Mutating a minibinder against a flavin reductase like domain protein

The target is a flavin reductase like domain protein, with this sequence: MKEHFDLTPQRLRHVLGHFVSGLTVITAATDNGPAGFTCQSFSSLSLDPALVTFSPARSSSTWPQLRNAGRFTVNILPAEHQHLAAQFARSGTDKFAGVDYSTSPLGNPVLDQALAWVDCELHKEYDGGDHTIVVGSVRALGAREGAEPLLFFKGNYFEGVESRANRLEKVA

The starting minibinder is: SSEADEIVDMMLRAYGMSDEELLEAFKKGELDEFFEVFGFELLAVAPDAKNIKELKEALEEALREQRRRQ

All structures and binding outcomes here are computed predictions, with no measured affinities behind them.

Trial 1. The binder receives R13N, E33S and F38L. Its Arg13 has no lasting target contact, Glu33 hydrogen-bonds to target Thr62 and Ser91 and forms a salt bridge with Lys95, and Phe38 rests against target Leu23, Phe152 and Tyr157. The modelled interaction gets weaker, and the starting design stays. The variant has no reliable pose. Losing the charge pair or the aromatic ring could be responsible, but the effects cannot be separated.

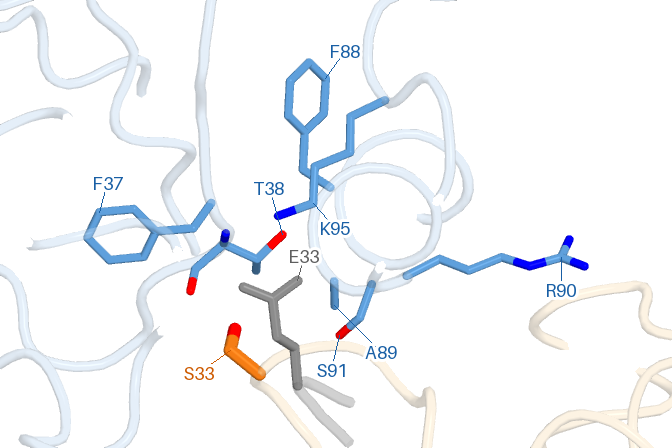
E33S is overlaid on the earlier pose near target Ser91 and Lys95, with the old side chain gray, the new one orange and target residues blue. In every panel, a dashed line is a polar contact in that particular model; the text goes by what most predictions agree on, which may be fewer bonds.

Trial 2. E6R and R67I replace a glutamate with no steady target contact and an arginine that only grazes target Gln10. The pair is predicted to be advantageous and is carried forward. Arg6 hydrogen-bonds to target Asn156 and the backbone of Gly155, while Ile67 makes no lasting contact. The pose also shifts, bringing binder Met10 against target Tyr157, Met17 against Arg90 and Glu36 to Ser59. Arginine's long reach plausibly helps, though neither mutation is tested alone.

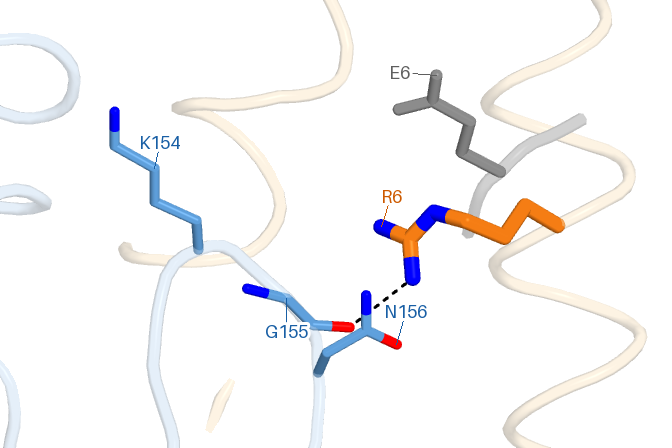
E6R is shown beside target Lys154, Gly155 and Asn156.

Trial 3. F40S changes a ring that leans on target Arg13, and N51E changes a loop residue with no regular target contact. Together they are expected to hurt badly and are dropped. No dependable pose emerges. Serine may offer too little nonpolar surface to the arginine, although N51E could share the blame.

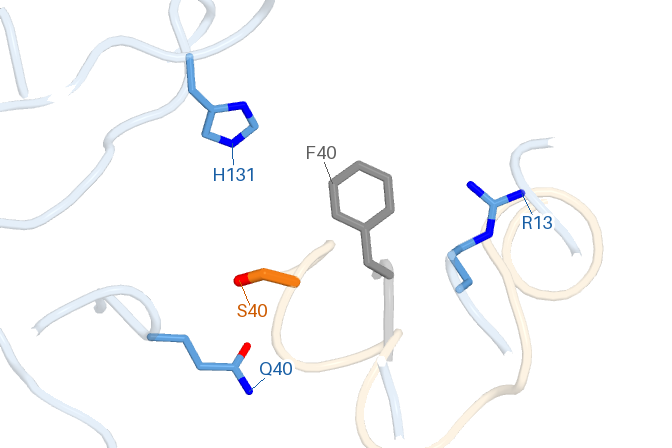
F40S is overlaid on the earlier pose near target Arg13, Gln40 and His131.

Trial 4. Next come M17R and E33R. Binder Met17 lies against target Arg90, while Glu33 contacts target Ala89 and Ser91 and pairs with Lys95. The result is computed to be strongly unfavorable, and both are discarded. The complex cannot be placed with confidence. Each mutation puts a positive charge where a positive target residue is close, so repulsion is a reasonable guess.

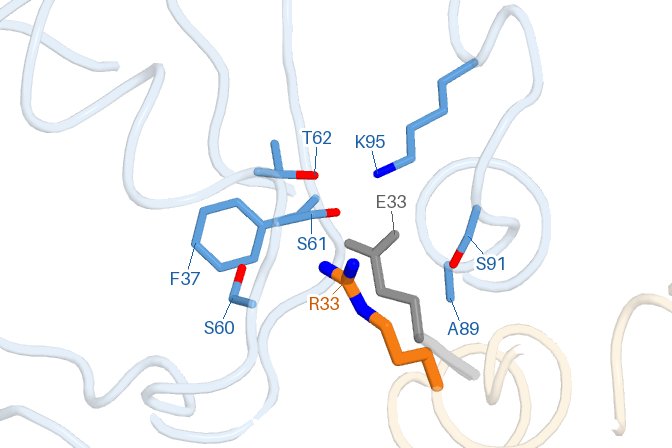
E33R is overlaid on the earlier pose near target Ala89, Ser91 and Lys95.

Trial 5. E33D alone shortens the binder's salt-bridge partner for target Lys95 by one carbon. It is predicted to be severely damaging, so Glu33 stays. No reliable pose is found. Because aspartate keeps the negative charge, charge alone seems insufficient: the side chain probably needs glutamate's length to reach the lysine.

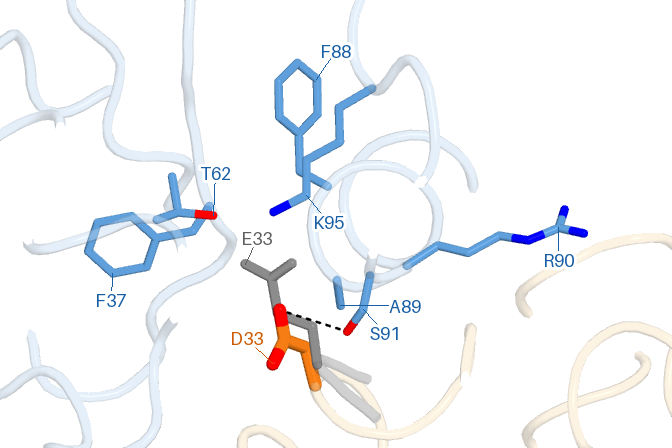
E33D is shown near target Ala89, Ser91 and Lys95.

Trial 6. L42V and V45W alter binder helix 3, where Leu42 sits against target Gly155 and Val45 against target Lys154. The pair is predicted to destabilize the complex greatly and is set aside. The pose is uncertain. Valine has less reach than leucine and suits a helix less well, while tryptophan may crowd the target loop; either could matter.

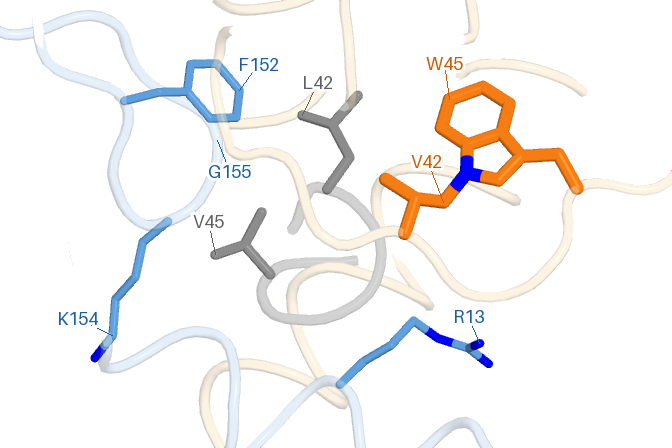
V45W and L42V are overlaid on the earlier pose near target Lys154 and Gly155.

Trial 7. F40P puts proline in place of the ring lying on target Arg13. The modelled interaction gets much stronger, and this becomes the best design so far. Pro40 touches the same arginine, so the contacts do not explain the gain. Proline may hold the local backbone in a suitable shape while still offering a nonpolar surface, which serine would not do.

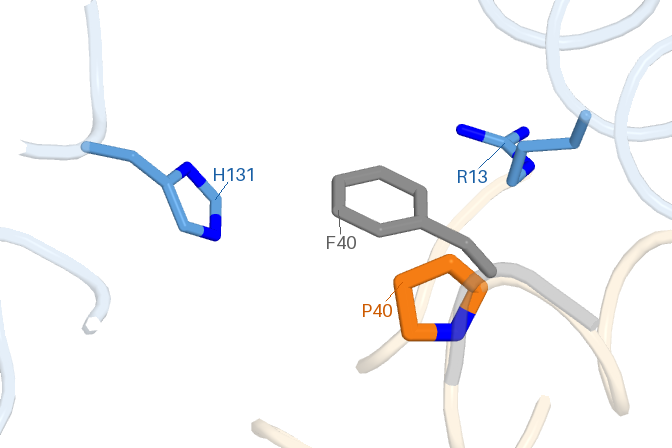
F40P is shown with target Arg13 and His131.

Trial 8. V37I adds a carbon to a binder side chain that rests on target Thr38. It is predicted to be tolerated, with no clear gain, and is not adopted. Ile37 also reaches target Ala89, but binder Tyr15 loses a hydrogen bond to that residue's backbone and Phe38 loses contact with target Tyr157. These changes may cancel out.

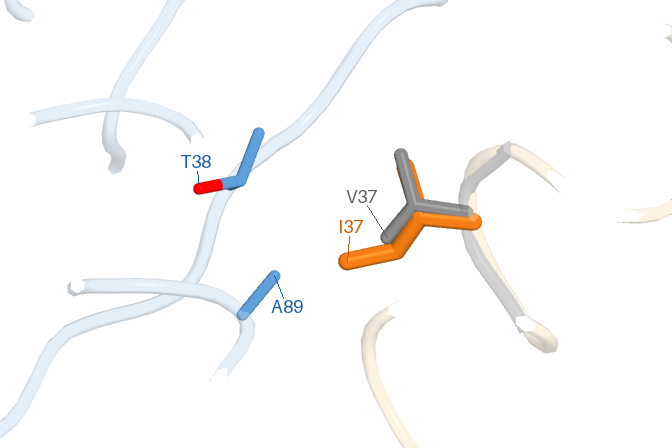
V37I is shown with target Thr38 and Ala89.

Trial 9. V37I is combined with E41D and N51D. Binder Val37 touches target Thr38, and Asn51 has no steady partner. Glu41 hydrogen-bonds to target Gln40 and the Lys154 backbone, and lies against Phe152 and Lys154. The modelled interaction is about the same, and none of the mutations is kept. Ile37 again reaches Ala89, while Asp41 holds on to Gln40 and Phe152 but trades Lys154 for a salt bridge with target Arg13, apparently an even exchange.

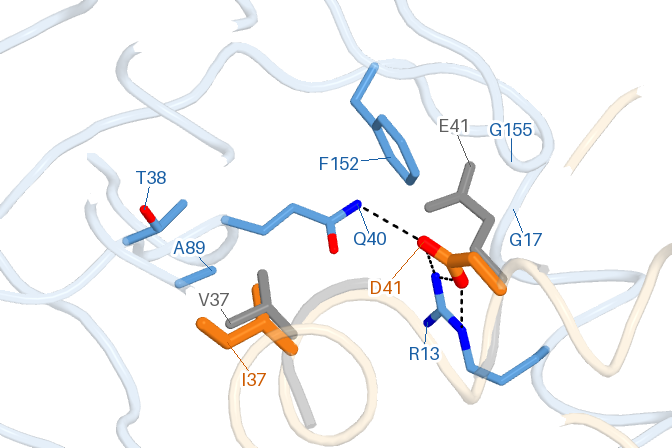
E41D and V37I are shown near target Arg13, Thr38, Gln40, Ala89 and Phe152.

Trial 10. E41D and N51D are now tried without V37I, replacing the glutamate beside target Gln40, Phe152 and Lys154 and the unengaged asparagine. Predicted binding is essentially unchanged, so the best design so far stands. Asp41 again pairs with target Arg13, and Asp51 just brushes target Gln10. Unlike position 33, position 41 seems to offer a shorter acid an alternative partner.

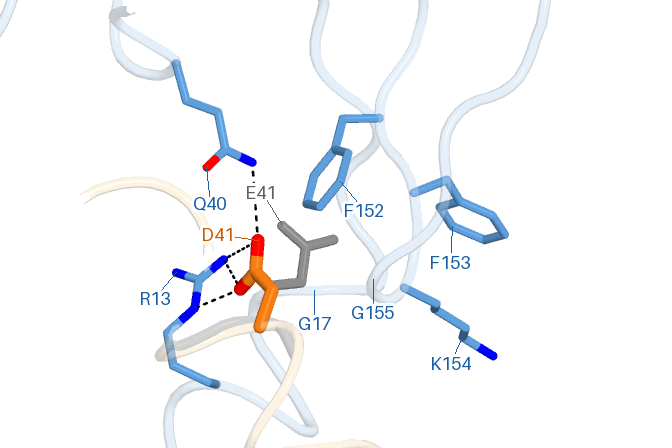
E41D is shown near target Arg13, Gln40, Phe152 and Lys154.

Trial 11. F35L, V37I and A62I are made together. Of the old residues, only Val37 steadily touches the target, at Thr38. The set is expected to help and is carried forward. Ile37 and binder Phe34 both gain contact with target Ala89, while Leu35 and Ile62 make no lasting target contact. Since V37I alone was neutral, the other mutations probably contribute, perhaps through the binder's internal packing.

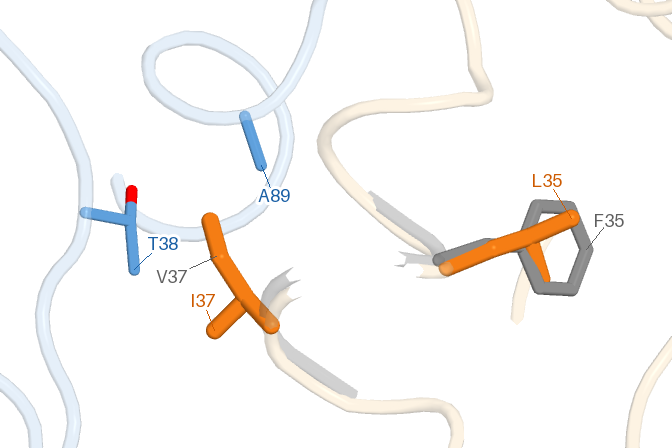
V37I and F35L are shown with target Thr38 and Ala89.

Trial 12. Y15W, F38L and V45A change binder residues at the interface. Tyr15 hydrogen-bonds to the backbone of target Ala86 and touches Arg90, Phe38 nestles against target Leu23, Thr38 and Phe152, and Val45 meets target Lys154. The modelled interaction gets far weaker, and the set is rejected. Trp15 keeps Ala86 but loses Arg90, Leu38 touches Gln40 and Phe152 but loses Leu23 and Thr38, and Ala45 scarcely reaches Lys154. Poorer packing is the likely cause, though no single mutation can be blamed.

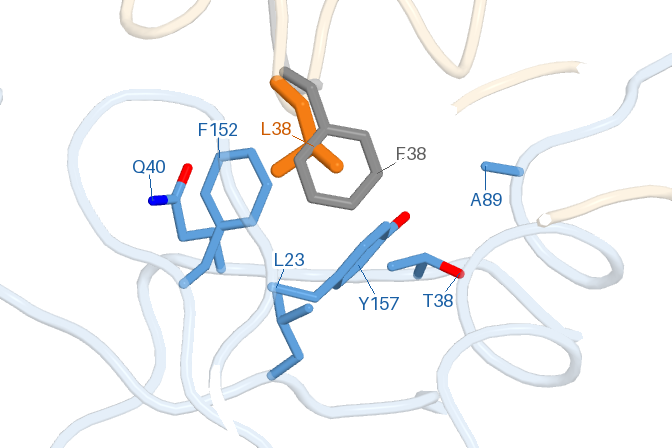
F38L is shown among target Leu23, Thr38, Gln40, Phe152 and Tyr157.

Trial 13. D48E and A49Y change binder loop residues that have no persistent target contact. They are predicted to stabilize the complex and join the best design so far. Neither new side chain engages the target steadily, so the contacts offer no explanation. An effect on the loop's shape is possible.

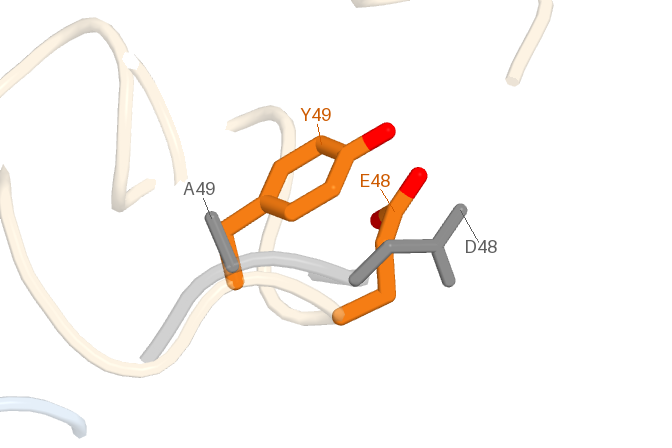
D48E and A49Y are shown, with no target residue close enough to draw.

Trial 14. The mutations are A14L, Y15E and K50W. Binder Ala14 skims target Gln82, His83, Ala86 and Tyr157, Tyr15 contacts target Ala86 and Arg90, and Lys50 hydrogen-bonds through its backbone to target Arg13. The combination is computed to be highly unfavorable and is dropped. No convincing pose results. Losing the tyrosine ring is one plausible cause, but the added bulk at positions 14 and 50 may also matter.

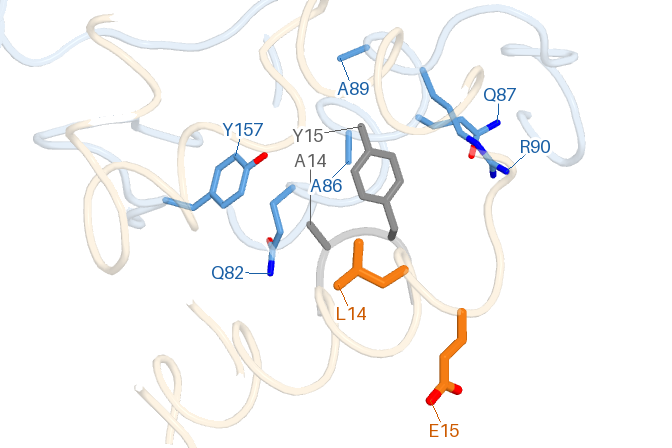
Y15E and A14L are overlaid on the earlier pose near target Gln82, Ala86, Arg90 and Tyr157.

Trial 15. A25Y enlarges a helix 2 residue that barely meets target Arg90, and E33D shortens the acid bonded to target Ser91 and Lys95. The pair is expected to hurt greatly and is not kept. The pose is unreliable. E33D was severely damaging on its own in trial 5 and could account for this, leaving little to conclude about Tyr25.

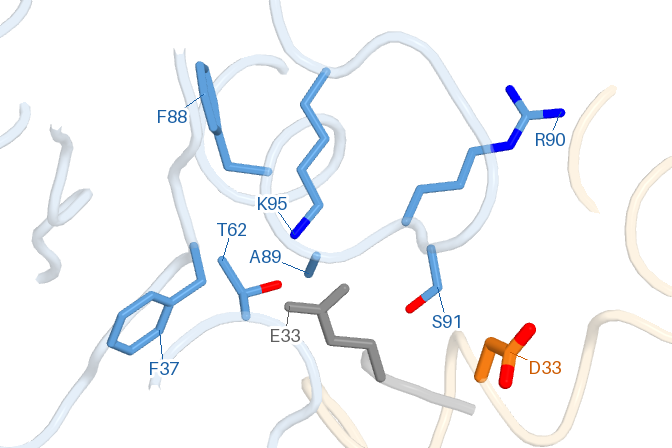
E33D is overlaid on the earlier pose near target Ser91 and Lys95.

Trial 16. R6L, E41D and A44L are introduced. Binder Arg6 hydrogen-bonds to the backbone of target Gly155 and touches Asn156, Glu41 contacts target Gln40 and Phe152, and Ala44 sits against target Arg13. Predicted binding weakens sharply, and the mutations are discarded. Leu6 has no steady target contact, Asp41 keeps the glutamate's partners, and Leu44 meets target His14 and Lys154 instead of Arg13. Binder Leu43 and Lys50 also lose Arg13. As E41D appeared in neutral variants earlier, suspicion falls mainly on the leucines.

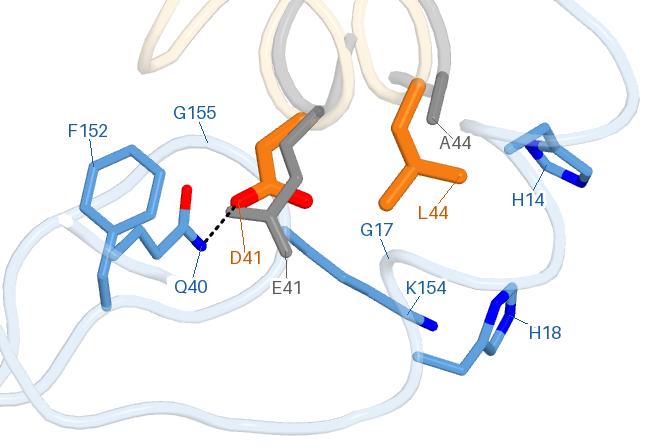
E41D and A44L are shown near target His14, Gln40, Phe152 and Lys154.

Trial 17. E33Q removes the charge facing target Lys95, and E41D shortens the acid beside target Gln40 and Phe152. This is predicted to be very damaging, so the best design so far remains. Asp41 keeps those contacts. Gln33 hydrogen-bonds to target Ser61 and touches Ser91, but the salt bridge is gone. Taken with trial 5, this suggests that position 33 needs both length and negative charge.

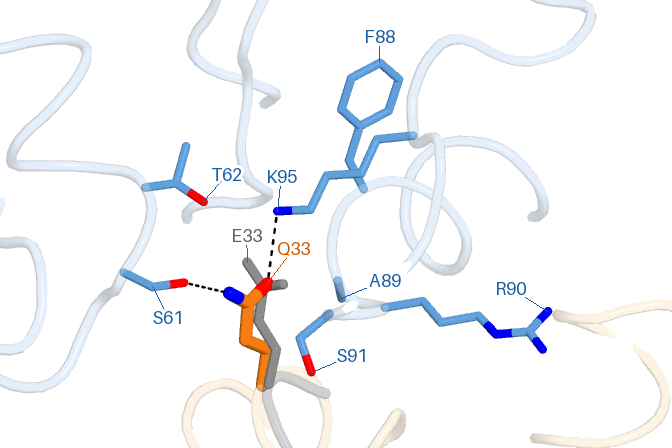
E33Q is shown near target Ser61, Ser91 and Lys95.

Trial 18. A14L enlarges the alanine that skims target Gln82, His83, Ala86 and Tyr157, and P40R replaces the proline against target Arg13. The modelled interaction gets weaker, and neither is adopted. Leu14 settles against Gln82, Ala86 and Tyr157, and Arg40 still touches Arg13, but binder Glu36 loses its hydrogen bond to target Ser59. Giving up proline's rigidity and bringing like charges together may be the cost, though Leu14 could also contribute.

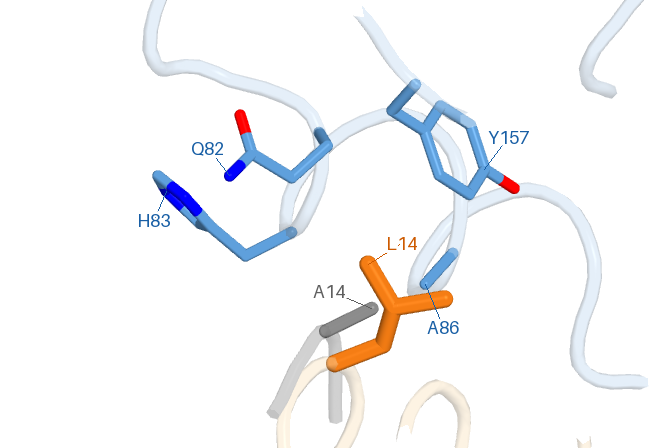
A14L is shown with target Gln82, His83, Ala86 and Tyr157.

The best design overall comes from trial 13 and carries E6R, F35L, V37I, F40P, D48E, A49Y, A62I and R67I. It has a confidently modelled interface and is predicted to bind far better than the start.

Its sequence is: SSEADRIVDMMLRAYGMSDEELLEAFKKGELDEFLEIFGPELLAVAPEYKNIKELKEALEEILREQIRRQ

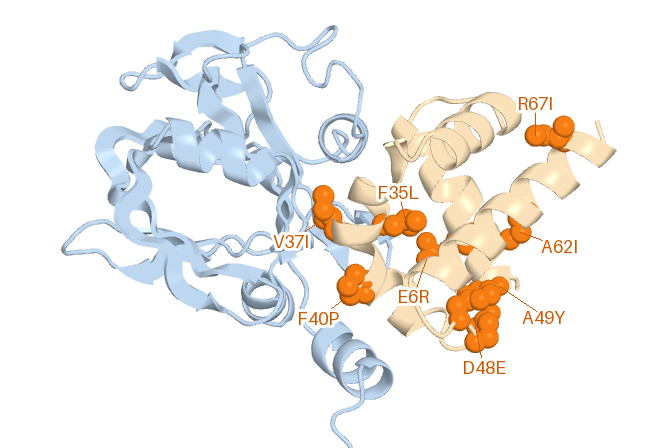
The final complex is shown with the target pale blue, the binder pale orange and side chains that differ from the start as orange spheres.

Against this target, the predictions favor an interface built on binder helix 3. The clearest preferences are glutamate at 33, to pair with target Lys95, and proline at 40, against target Arg13. Glu30 pairs with target Arg90, position 37 accepts valine or isoleucine against target Thr38, and position 41 appears to accept either acid beside target Gln40.

With less certainty, since these positions were only changed in combination, the predictions favor Phe38 against target Leu23 and Phe152, Tyr15 against target Ala86 and Arg90, and Arg6 bonding to the backbone of target Gly155. They also favor leaving modest nonpolar side chains at 42, 44 and 45. The changes to avoid are shortening, neutralizing or reversing the acid at 33 and, more tentatively, adding positive charge beside target Arg13 or Arg90 or replacing the aromatic residues at 15 and 38.